Designing a minibinder for a DUF2237 domain-containing protein

The target is a DUF2237 domain-containing protein.

Target sequence: MPQVESQLKNVLGEPLQICCTAPMTGFYRNGKCETGAQDRGVHVVCAEVTSEFLAFTKSRGNDLSTPTFSFPGLKPGDRWCLCVSRWQEALEAGVAPPIILAATHEATLKSVSLEVLKEYAI

Starting binder sequence: DFLYYYRNVRYYFRRDRRRFRRYLRRFLYYLKRRGVFTQRQINMILRAADRFTSVDKFMDFLFPQ

Structure prediction before any mutation:
Amino acid sequence: MPQVESQLKNVLGEPLQICCTAPMTGFYRNGKCETGAQDRGVHVVCAEVTSEFLAFTKSRGNDLSTPTFSFPGLKPGDRWCLCVSRWQEALEAGVAPPIILAATHEATLKSVSLEVLKEYAI
Amino acid sequence: DFLYYYRNVRYYFRRDRRRFRRYLRRFLYYLKRRGVFTQRQINMILRAADRFTSVDKFMDFLFPQ
């Protein structure tokens, strides 16, 4: 799949920005919340994770905080490209982490309105 | 290219273990150059790879979601 910068848009209609490179995030592990046909989780939401979110999403079977030898685990304040469905379930539970709109892929709008996203923007 | 290695690792996982290991090694070194894994992590991943019987579980282990 070609990687043309002008084709990658955030939820604001602007070029998609880097979410985080330390830890290296994104489905393609290139720091951006890009998605494609192979990305079944739709990892498009750039969120700054909180302790509440990490504990909640772990309780839902999405453990992003426990270190393994292949993944050091996220700490509160780390930025990560979350599955849109995981962000939505956190939203419904009242524990959605804040998001970085400039680094959140436009595909998020298929699931969550820009108005809602703006309420969580940092 | 991430997708090239990703697809081949998944495709050969059950079909051809020799090719699976070859593509996995290439993928991990590509990811090392990108800052995703250290050499120590690659060595541990390669040793652990044969313990997985599901490609989806192996990929989730490599790339937490």

All structures here are predicted, and every shift in binding is computed from them rather than measured.

1. Once R7T/Q41R is introduced, the predicted interaction persists essentially unaltered, and the starting sequence remains the working design. On binder helix 3, Q41 hydrogen-bonds to the backbone of target F69. Arginine extends that bonding to target T68 and lies against F69, S70 and P72, but the binder's terminal Q65 stops packing against target H43. Position 7 only grazes target Q38 either way.

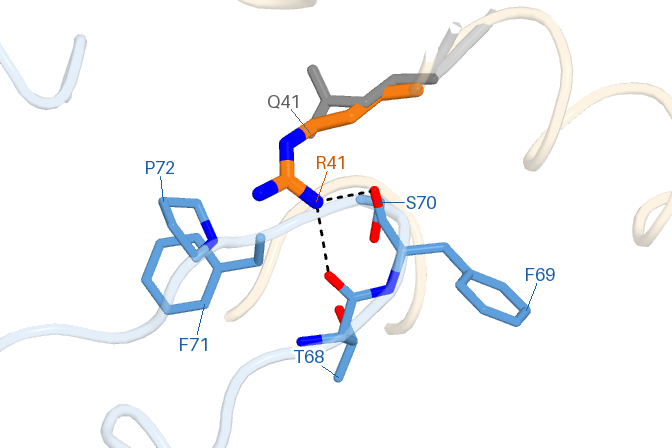
Q41R beside target T68, F69, S70, F71 and P72, with the old side chain gray, the new one orange and target residues blue. Dashes in these pictures mark polar contacts in a single prediction; the text follows the consensus of the predictions, so the two can differ.

2. F2A/P64W is likely a large setback. F2, on helix 1, rests against target F27 and Y28, while P64, in the binder's tail, meets target F71 and bonds through its backbone to R29. The candidate cannot be placed reliably on the target, so the lost ring and the bulkier tail both remain suspects.

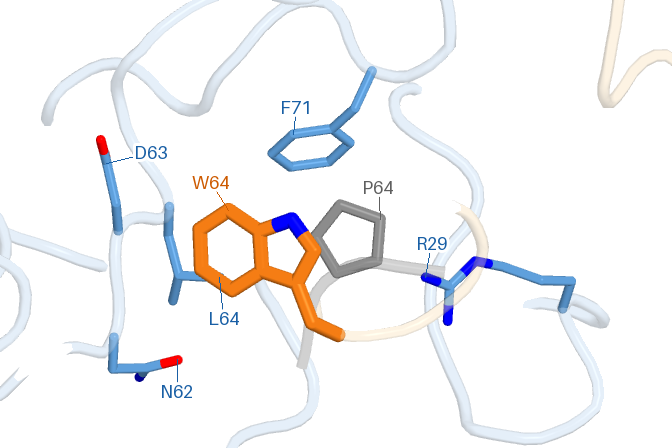
P64W, overlaid on the working design's pose, near target R29, N62, D63, L64 and F71.

3. The predicted outcome of F2I/R34H is a large loss of binding. The changes remove the aromatic ring at position 2 and shorten R34 of helix 2, which reaches the backbone of target R29 and leans on N30. Histidine may not span that distance, but no dependable structure emerges to check this.

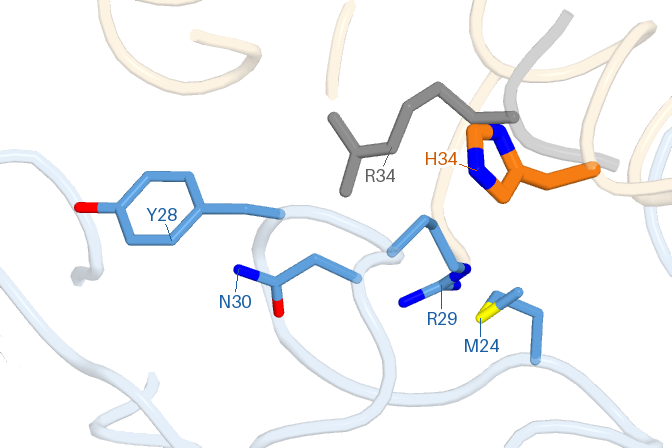
R34H near target M24, Y28, R29 and N30.

4. Once I45W/Q65M is introduced, the modelled interaction weakens. On helix 3, W45 keeps isoleucine's contacts with target F69 and S70 and adds a hydrogen bond to S70, but binder F61 loses its hold on that serine, perhaps through crowding. M65 gains contact with target F27 while giving up glutamine's hydrogen bond to H43.

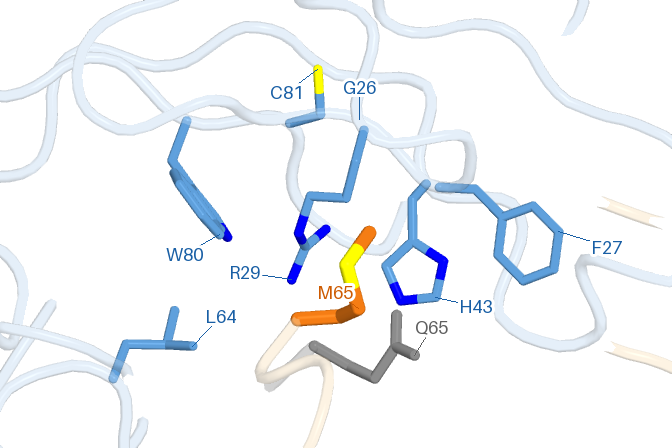
Q65M among target F27, R29, H43 and W80.

5. Q41L/F63Q is likely a severe setback. Leucine cannot make the side-chain hydrogen bond that joins Q41 to the backbone of target F69, and glutamine replaces a tail ring that lies against target R29. With the candidate's placement uncertain, neither explanation can be confirmed.

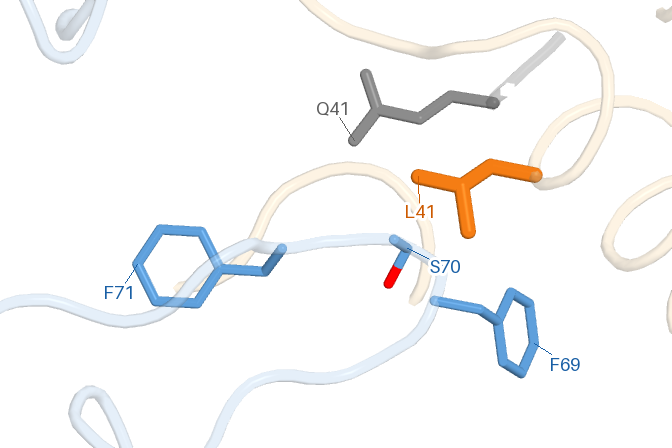
Q41L beside target F69, S70 and F71.

6. The computed outcome of V36I/F61Y is a loss of binding. I36, in the loop after helix 2, touches target M24 and R29 as valine does. Y61, on helix 4, retains contact with target F69 and the backbone bond to S70, but no longer packs against that serine. Both changes add little bulk, so one of these sites may have little room.

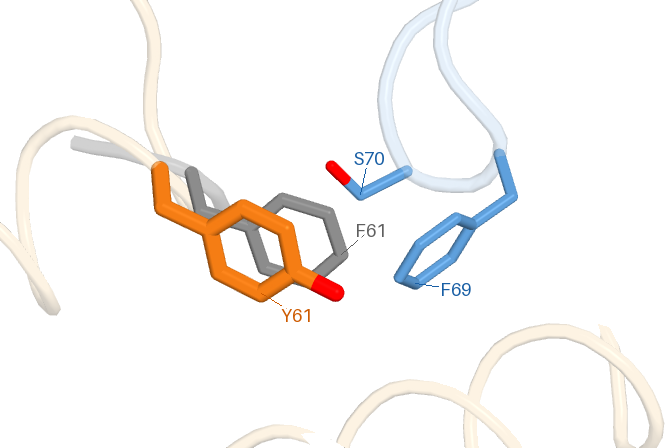
F61Y beside target F69 and S70.

7. Once F61Q/F63L is introduced, the predicted interaction strengthens, and this candidate becomes the working design. Q61 keeps the contact with target F69 and the backbone bond to S70, and adds hydrogen bonds to T68 and S70 that phenylalanine cannot make. L63 takes over the packing against target R29. Together they appear to outweigh the loss of the bond from binder Q41 to target F69.

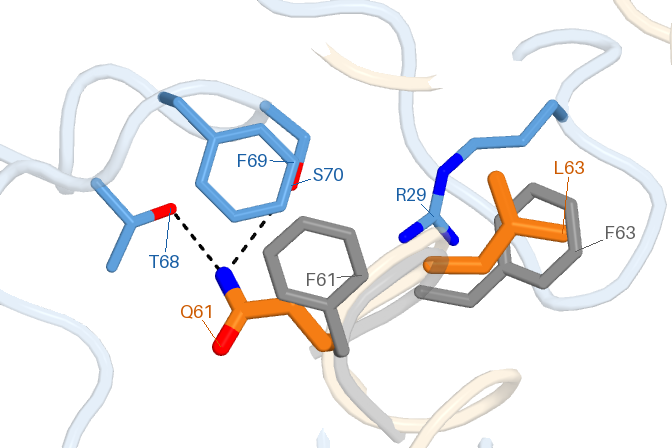
F61Q/F63L with target R29, T68, F69 and S70.

8. V36Y/Q65A is likely a major setback. Y36 gains a hydrogen bond to target R29 but loses valine's contact with M24. A65 stays against target H43 and bonds through its backbone to W80, yet gives up the contact with F27 and the bond to R29 that Q65 makes in the working design. The new bonds apparently fail to repay these losses.

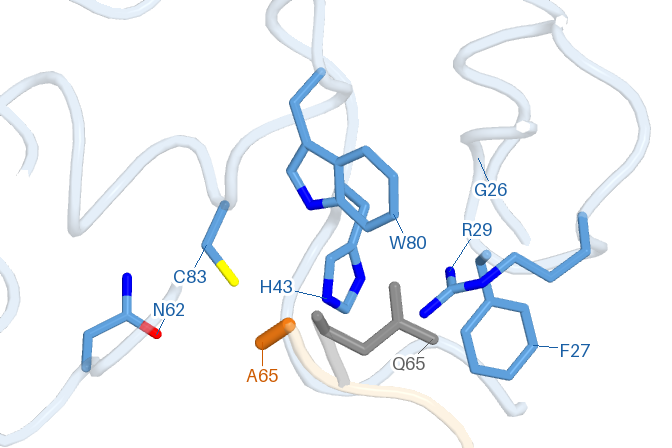
Q65A among target F27, R29, H43, W80 and C83.

9. The expected outcome of V36M/M44R is a large loss of binding. M36 still meets target M24 and R29, but on helix 3, R44 scarcely reaches target F69, a ring that methionine packs against. Binder F52 gains contact with that ring, while Q61 loses its side-chain bonds to target T68 and S70, and binder Y6 leaves target Q38. The disturbance seems to spread across the interface.

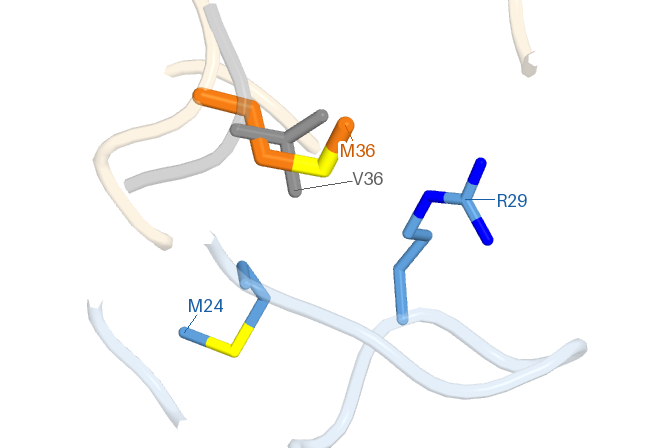
V36M beside target M24 and R29.

10. With M44Q/Q61M, the modelled interaction strengthens, and both changes enter the working design. Both positions still pack against target F69. M61 keeps the backbone bond to target S70 but sheds glutamine's side-chain bonds to T68 and S70. Those bonds are evidently dispensable, perhaps because polar groups must give up water to form them.

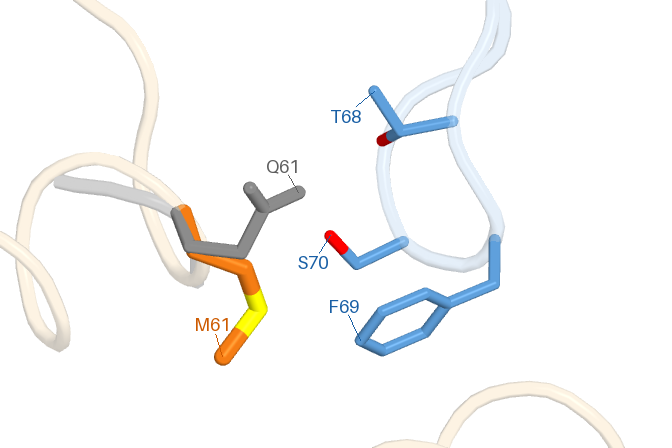
Q61M beside target T68, F69 and S70.

11. F2Q/R7Y is likely a large setback. F2 now touches target F27, Y28 and R29, whereas glutamine retains only Y28. Y7 settles against target Q38, which arginine only brushes, and binder Q41 regains its bond to target F69. These gains may be poor compensation for removing a ring from an aromatic patch.

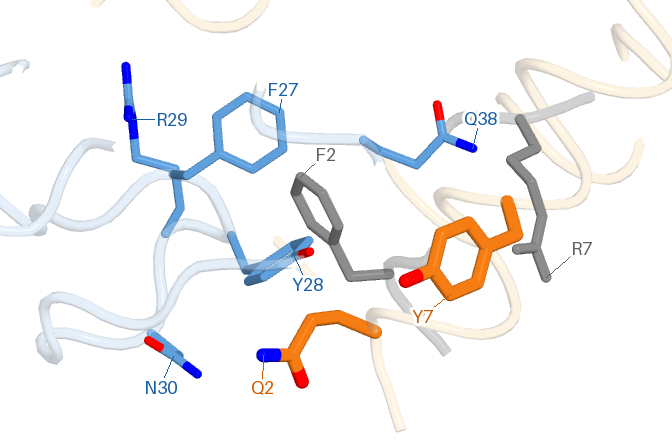
F2Q/R7Y with target F27, Y28, R29, N30 and Q38.

12. The predicted outcome of R10K/Q44M is no real change in binding, so the working design stands. On helix 1, R10 sits near the like charge of target R40, while lysine makes no lasting contact. Position 44 meets target F69 as either residue. Unless the effects cancel, neither the repulsion nor the choice between glutamine and methionine matters much.

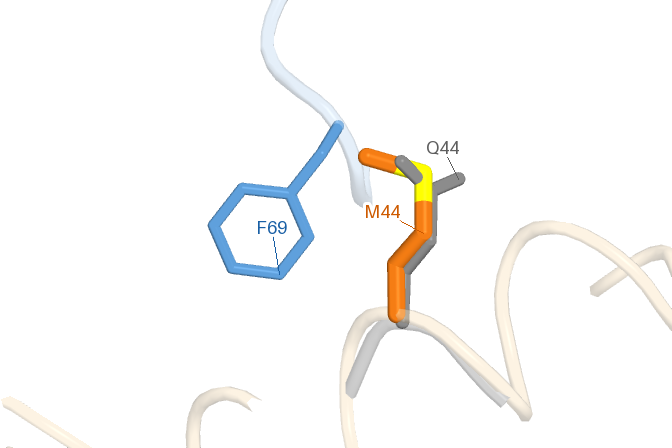
Q44M beside target F69.

13. Once V36E/I45F is introduced, the computed interaction weakens sharply, and no trustworthy arrangement of the complex is found. Glutamate brings a charge to where valine touches target M24 and R29, and phenylalanine adds bulk where isoleucine fits against target F69 and S70. Either could be responsible.

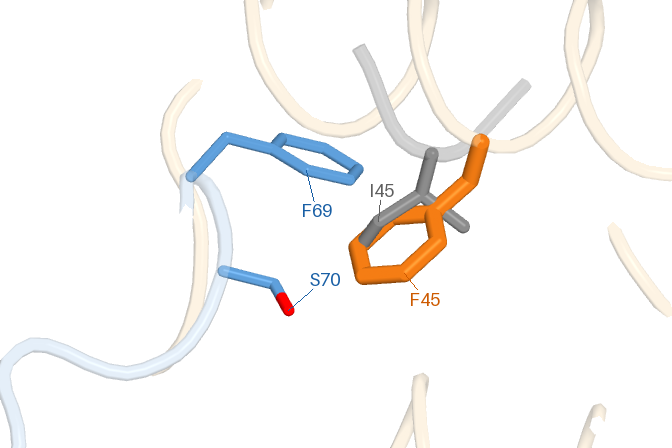
I45F beside target F69 and S70.

14. Q41F is likely a severe setback. In the working design, Q41 only skims the target loop from F69 to P72. Phenylalanine packs against target F69, and binder Q65 gains contacts with target W80 and C83. The contacts therefore do not explain the loss.

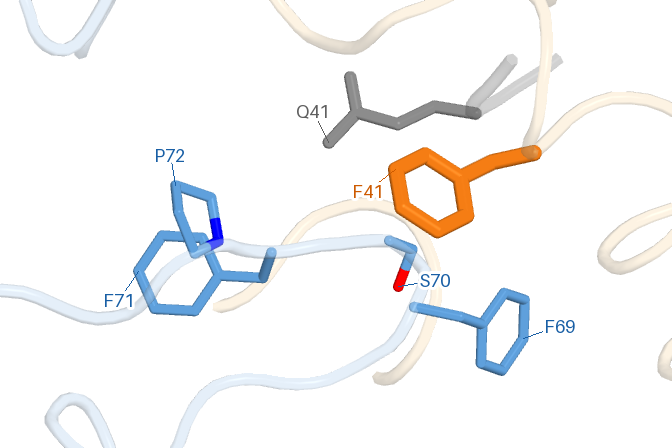
Q41F beside target F69, S70, F71 and P72.

15. The modelled outcome of Q41L alone is a large loss of binding. Leucine hardly reaches target F69, and farther along helix 3, I45 parts from target S70 and A48 from target F69. Since phenylalanine also fares badly and arginine is tolerated in candidate 1, position 41 probably needs a polar side chain.

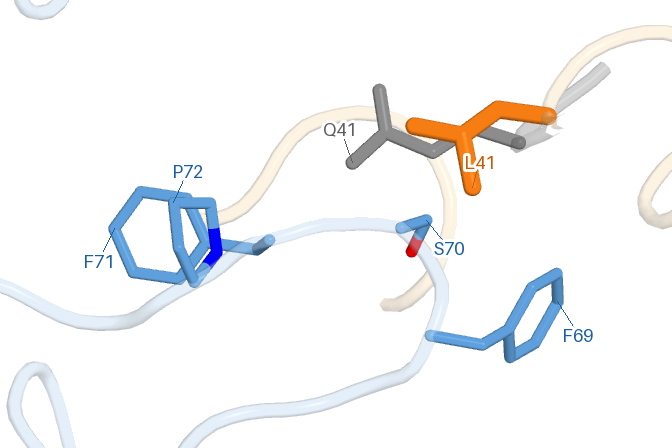
Q41L near target F69, S70, F71 and P72.

16. Once Q65D is introduced, the predicted interaction strengthens, and the change joins the working design. At this stage Q65 simply rests against target H43. Aspartate hydrogen-bonds to that histidine, touches target C83 and bonds through its backbone to W80. The W80 bond also appears in candidates 8 and 14, so the pairing of a short carboxylate with histidine is the more plausible source of the gain.

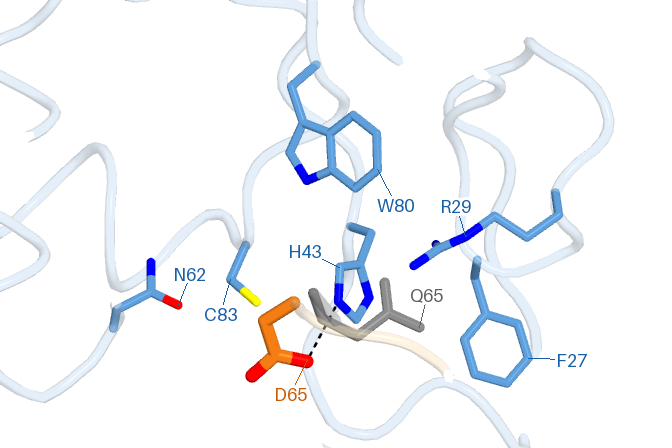
Q65D among target F27, R29, H43, N62, W80 and C83.

17. R7Y/M61H is likely a setback, and it is not kept. R7 now packs against target Q38, which tyrosine only grazes. H61 preserves methionine's contacts and adds packing against target T68 and a hydrogen bond to S70, while binder Q41 again bonds to target F69. As in candidate 10, more hydrogen bonding to this loop need not mean better predicted binding.

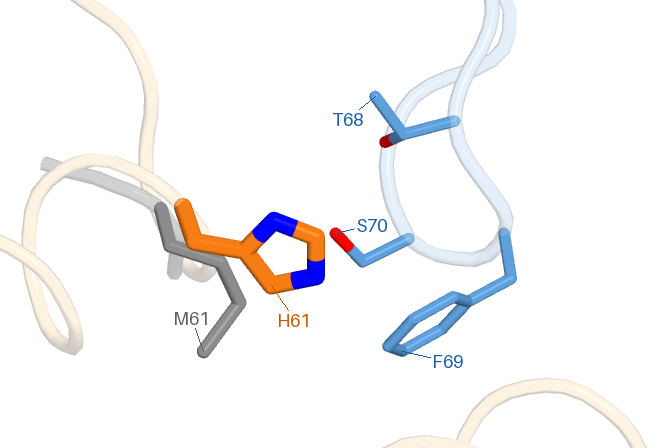
M61H beside target T68, F69 and S70.

The best design overall is candidate 16, which carries M44Q/F61M/F63L/Q65D. Its interface is modelled with confidence, and it is predicted to bind far better than the starting design.

Final binder sequence: DFLYYYRNVRYYFRRDRRRFRRYLRRFLYYLKRRGVFTQRQINQILRAADRFTSVDKFMDMLLPD

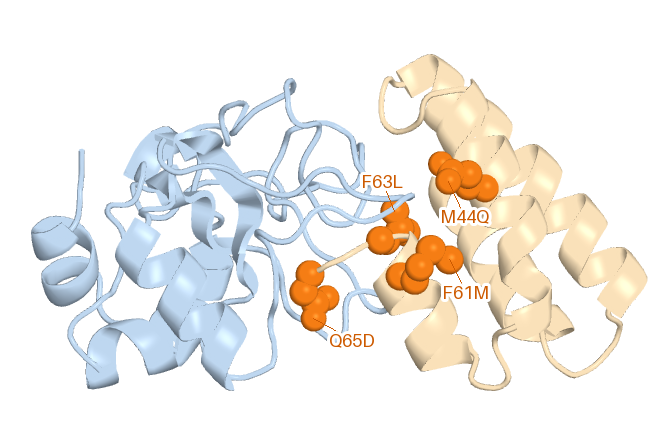
The final complex, with the target pale blue, the binder pale orange and the side chains that differ from the start as orange spheres.

The predictions favor a binder that holds the target loops around F27 to N30 and F69 to F71 and anchors its tail at target H43. The clearest preferences, each shown by single changes, are aspartate at binder position 65 and a polar residue, rather than leucine or phenylalanine, at 41.

The other preferences rest on paired changes and are less certain. Facing the first loop, the favored binder has an aromatic F2, a long hydrogen-bond donor in R34, a compact V36, and L63 and P64 in the tail. Around target F69, it has glutamine or methionine at 44, isoleucine at 45 and methionine at 61. The predictions discourage removing the ring at 2, enlarging 36 or 45, and placing arginine at 44. They give no dependable reward for extra hydrogen bonds to target T68 and S70.